Biochemist: Which surface of human inhibin beta C chain does this 89-residue minibinder cover?

Target: GIDCQGGSRMCCRQEFFVDFREIGWHDWIIQPEGYAMNFCIGQCPLHIAGMPGIAASFHTAVLNLLKANTAAGTTGGGSCCVPTARRPLSLLYYDRDSNIVKTDIPDMVVEACGCS

Starting binder: NLYILLSKETVEKILELFEKNAEIMKSKDFSEEDYEKIKSEDESPSVAAFFYQIYKIFLVNGPSVFKDFKELYDYNYKKLKELLEKLSN

Structural biologist: It covers the target's strand around Phe16, a hydrophobic patch around Trp25 and Trp28, and strands bearing Tyr93 and Ile105. All structures and binding outcomes here are computed, not measured.

Biochemist: Each round is compared with the parent, the best design so far. In L2S/Y3V, binder Leu2 starts with a backbone hydrogen bond to target Gln14, and Tyr3 rests on target Glu15 and Phe17. Would one anticipate weaker binding?

Structural biologist: No, better binding is predicted, and this becomes the parent. Ser2 keeps the bond, which needs no particular side chain, and Val3 keeps only Glu15. Binder Ser46 gains target Phe16, but the contacts don't clearly explain the improvement.

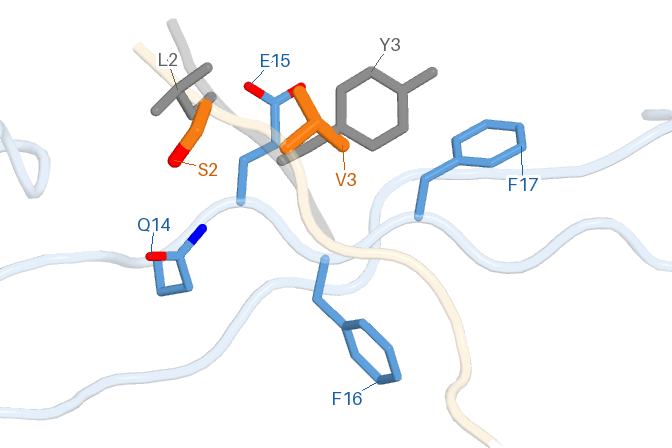
L2S/Y3V beside target Gln14 to Phe17, with old side chains gray, new ones orange and target residues blue. Only one of the repeated predictions is pictured each time, with dashes for its possible hydrogen bonds; a bond that most other predictions lack is treated as absent in the text.

Biochemist: In N61G/V65L, Asn61 grazes target Thr103 and Ile105, while Val65 lies against target Trp28 and Tyr93. Is the change enhancing, neutral or detrimental?

Structural biologist: Detrimental to predicted affinity. Gly61 only brushes Tyr93, and Leu65 trades that ring for target Asp95 and a backbone bond to Arg96. Glycine may loosen the helix, though either substitution could be responsible.

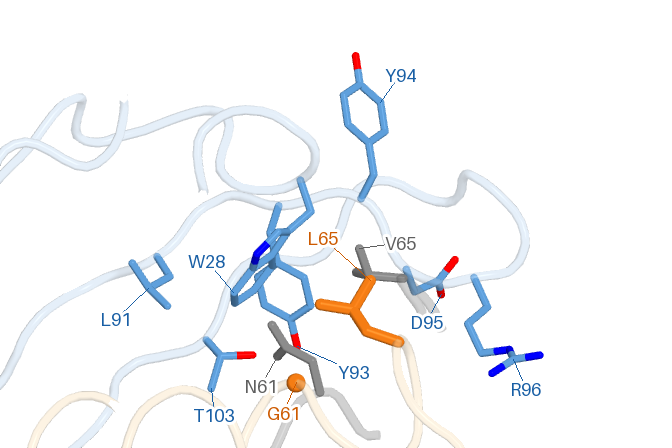
N61G/V65L near target Trp28, Tyr93, Asp95 and Arg96.

Biochemist: Does V60N/S64K enhance binding? Val60 has no lasting target contact, and Ser64 bonds backbone to backbone with target Arg96.

Structural biologist: No, predicted binding is essentially unaltered. Asn60 finds no steady partner, while Lys64 keeps the bond and adds a backbone bond to target Tyr93. The parent stays.

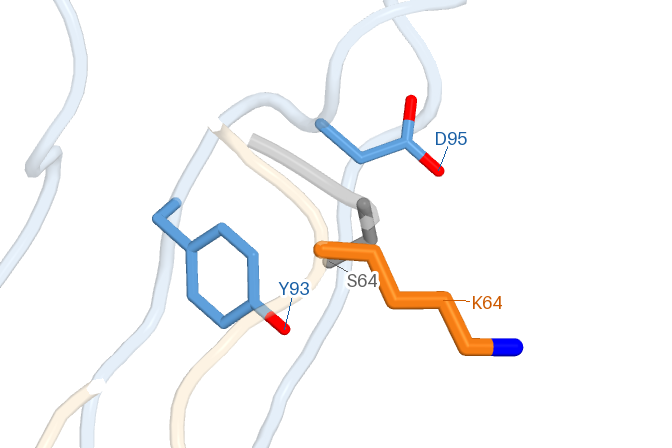
S64K near target Tyr93 and Asp95.

Biochemist: L6D/F66Q replaces Leu6, which touches target Phe16, and Phe66, which skims target Arg96. Should we expect weaker binding?

Structural biologist: No, comparable binding is expected, in a different pose. Asp6 forms a salt bridge with target Arg9 and meets Gln43, perhaps offsetting the lost hydrophobic contact. Gln66 has no stable partner.

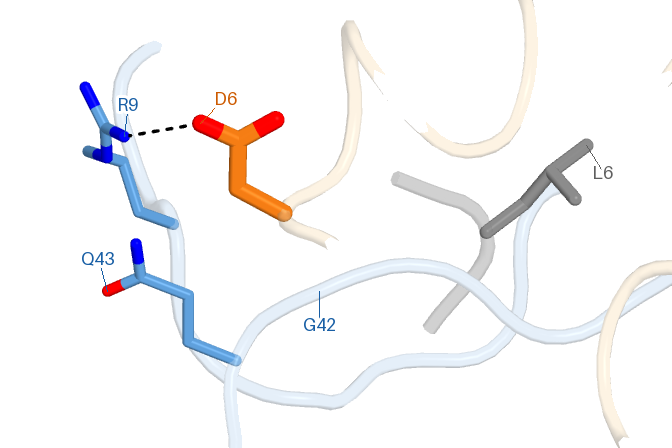
L6D near target Arg9 and Gln43, with the old binder overlaid on the new pose.

Biochemist: How would you classify L5R/S64D? Leu5 leans on target Phe17, and Ser64 has its backbone bond to target Arg96.

Structural biologist: As slightly enhancing in the prediction, so both substitutions carry forward. Arg5 retains Phe17 and adds salt bridges to target Asp19 and Glu22, while Asp64 preserves the bond. Pairing a positive charge with that acidic patch plausibly helps.

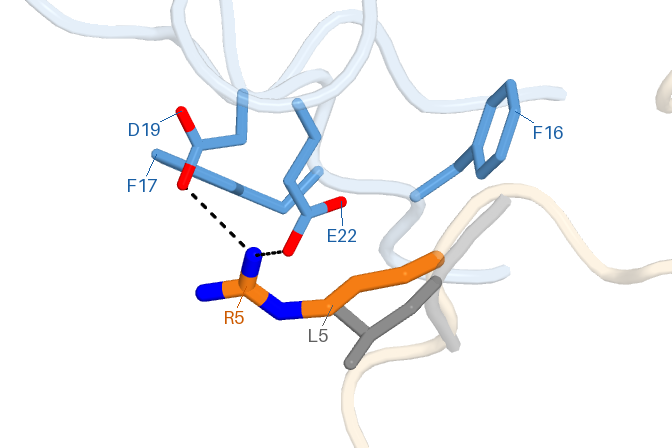
L5R beside target Phe17, Asp19 and Glu22.

Biochemist: Does K56V/P63I improve binding? Lys56 contacts target Ile105 and Met108 and bonds to the Pro106 backbone. Binder Pro63 has no steady partner.

Structural biologist: No, computed binding is about the same. Val56 keeps only Met108, while Ile63 reaches target Tyr93 and Ile105, so gains may balance losses.

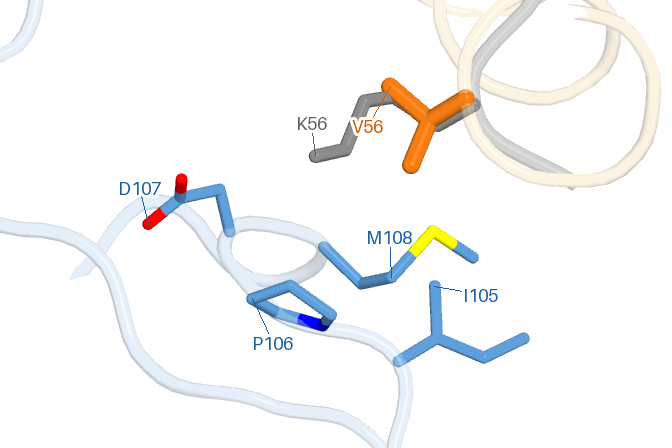
K56V beside target Ile105 to Met108.

Biochemist: K56M/D64K changes that same lysine and Asp64, the backbone partner of target Arg96. Would one anticipate poorer binding?

Structural biologist: No, similar binding is anticipated. Met56 lies against target Pro106 and Met108 without the hydrogen bond. Lys64 keeps its backbone bond, which apparently tolerates either charge. Binder Arg5 loses both salt bridges, suggesting their contribution is modest.

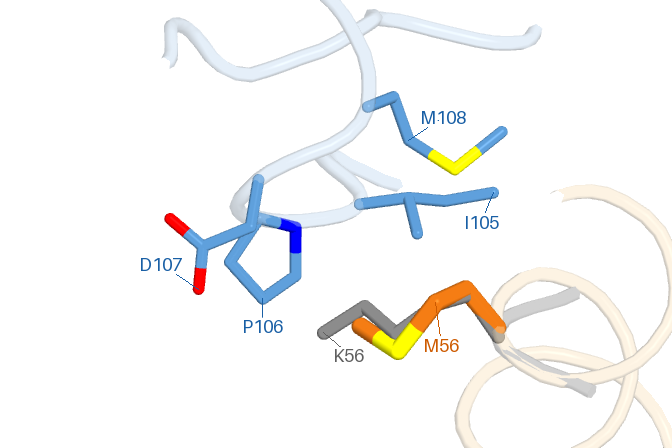
K56M beside target Pro106 and Met108.

Biochemist: In S46A/P63G, Ser46 starts against target Phe39, and Pro63 is unengaged. Enhancing, neutral or detrimental?

Structural biologist: Neutral, by prediction. Ala46 touches target Phe16 and Phe39, and Gly63 makes a backbone bond to target Arg96. Binder Ala49 loses both phenylalanines, possibly cancelling any benefit.

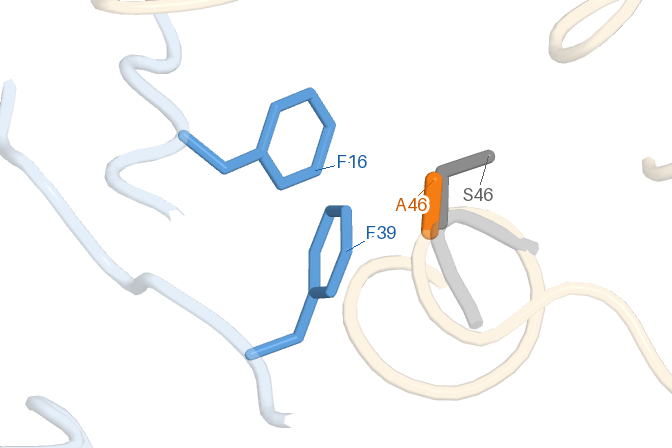
S46A near target Phe16 and Phe39.

Biochemist: Does F50E/K67E/Y75L strengthen binding? Phe50 touches target Trp25, and Lys67 touches target Arg96. Tyr75 contacts target Trp25 and Trp28 and bonds to the Gly24 backbone.

Structural biologist: No, predicted binding is far weaker. No reliable pose emerges, so new contacts can't be assigned. Removing two aromatic rings and placing a charge beside the tryptophans could disrupt hydrophobic packing, but the three effects can't be separated.

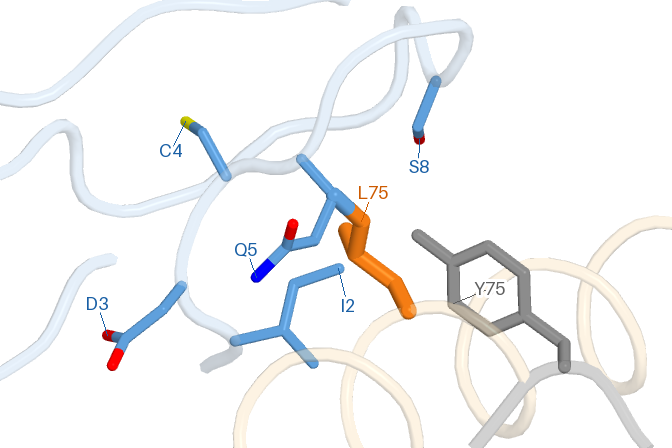
Y75L with target Ile2, Asp3 and Cys4, the old binder overlaid on the new pose.

Biochemist: In D42T/S46A/N61A, Asp42 lacks a steady partner, Ser46 meets target Phe39, and Asn61 meets target Ile105. Would you expect weaker binding?

Structural biologist: No, slightly better binding is expected, making this the parent. Thr42 stays unengaged, Ala46 spans target Phe16 and Phe39, and Ala61 sits against target Trp28 and Tyr93. Small, helix-friendly alanines probably suit these aromatic surfaces, although S46A was also part of a neutral pair.

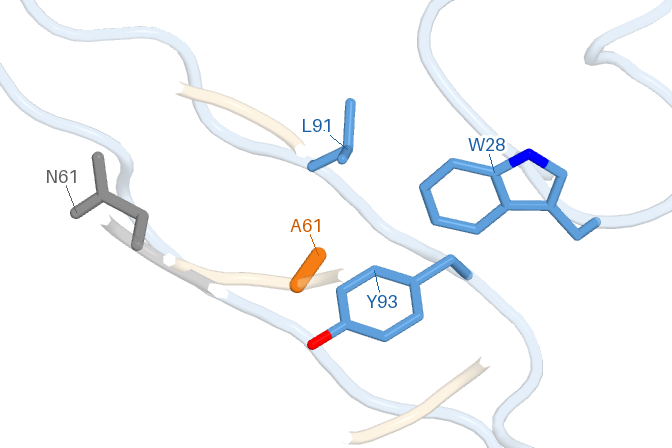
N61A near target Trp28, Leu91 and Tyr93, with the old binder overlaid on the new pose.

Biochemist: How does N1M/Q53F classify? Asn1 grazes target Asp3, Cys4 and Glu15. Gln53 contacts target Trp25, Tyr35 and Met37, hydrogen bonding to that tyrosine.

Structural biologist: Detrimental to modelled affinity. Met1 touches Asp3, while Phe53 adds target Val18, Phe20 and Met108 but cannot form the hydrogen bond. Losing it, or crowding the site, may outweigh the extra packing.

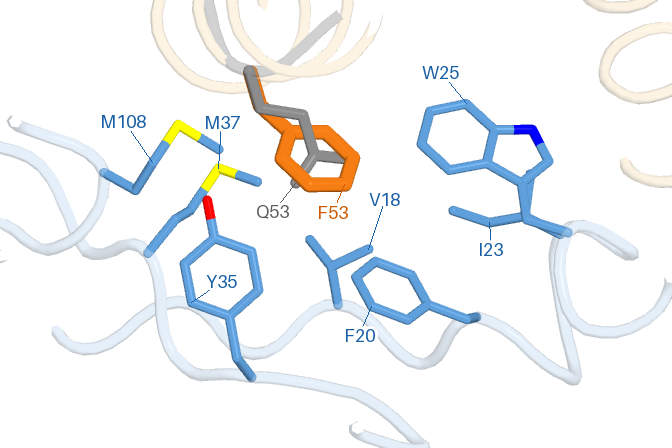
Q53F among target Phe20, Trp25, Tyr35 and Met37.

Biochemist: Does R5K/P45K enhance binding? In this parent, Arg5 touches target Phe17 and pairs with Glu22, and binder Pro45 rests on target Phe39 and Ile41.

Structural biologist: No, predicted binding hardly moves. Lys5 keeps the salt bridge but loses Phe17. Lys45 retains both of proline's partners, presumably through its hydrocarbon stem.

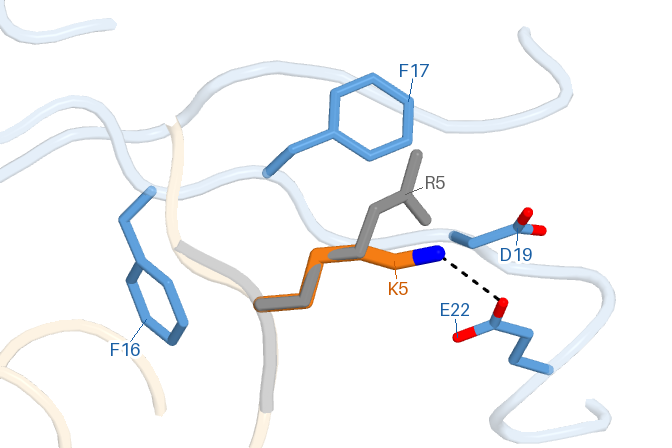
R5K near target Phe17, Asp19 and Glu22.

Biochemist: In I54M/L72F, Ile54 already touches target Trp25, while Leu72 has no consistent target contact. Would one anticipate a loss of binding?

Structural biologist: No, better binding is anticipated, and both substitutions are kept. Met54 and Phe72 each contact Trp25, as does binder Ile57, while binder Phe66 gains target Trp28. A flexible chain and an added ring likely enclose Trp25 more fully, though neither is tested alone.

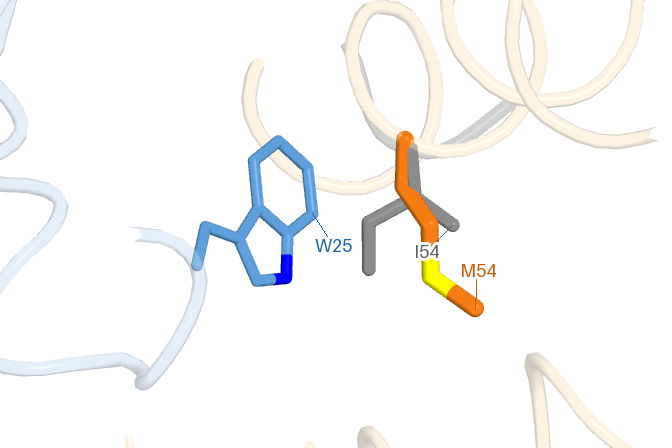
I54M beside target Trp25.

Biochemist: In V65M/Y75S, Val65 contacts target Trp28 and Tyr93, and Tyr75 now bonds to target Asp27 and the Gly24 backbone. Enhancing, neutral or detrimental?

Structural biologist: Neutral in the predictions. Met65 touches target Trp28, Asp95 and Arg96, while Ser75 loses steady contact. Either the tyrosine is dispensable here or new packing compensates.

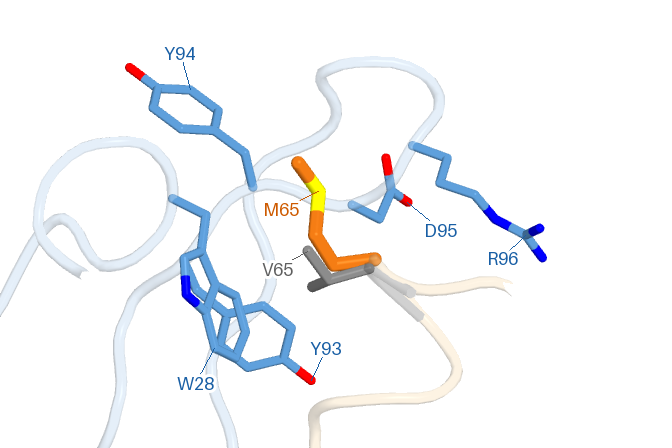
V65M near target Trp28, Tyr93, Asp95 and Arg96.

Biochemist: Which design ranks highest overall?

Structural biologist: The one carrying L2S/Y3V/L5R/D42T/S46A/I54M/N61A/L72F. It has a confidently modelled interface and is predicted to bind far better than the start.

Its sequence: NSVIRLSKETVEKILELFEKNAEIMKSKDFSEEDYEKIKSETESPAVAAFFYQMYKIFLVAGPDVFKDFKEFYDYNYKKLKELLEKLSN

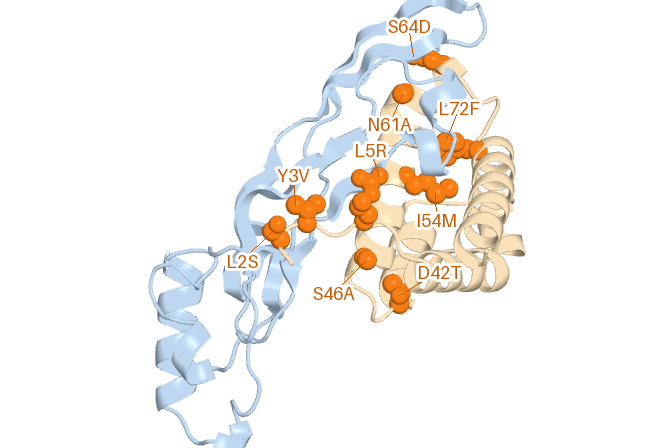
The final complex, with the target pale blue, the binder pale orange and substituted side chains as orange spheres.

Biochemist: So what does this target want from a binder?

Structural biologist: The predictions favor hydrophobic cover for its aromatic residues. Binder Met54, Ile57 and Phe72 surround target Trp25, Ala61 and Val65 meet target Trp28 and Tyr93, and Ile4 and Ala46 meet target Phe16 and Phe39. Backbone bonds from binder positions 4 and 64 flank this core. A positive side chain at 5 suits target Glu22, and Gln53 offers target Tyr35 a hydrogen bond. Binder positions 56, 63 and 64 appear tolerant.

The predictions argue against glycine at 61 with leucine at 65, phenylalanine at 53, and especially acids at 50 and 67 combined with losing Tyr75. Each warning comes from combined substitutions, so the individual causes remain inferences.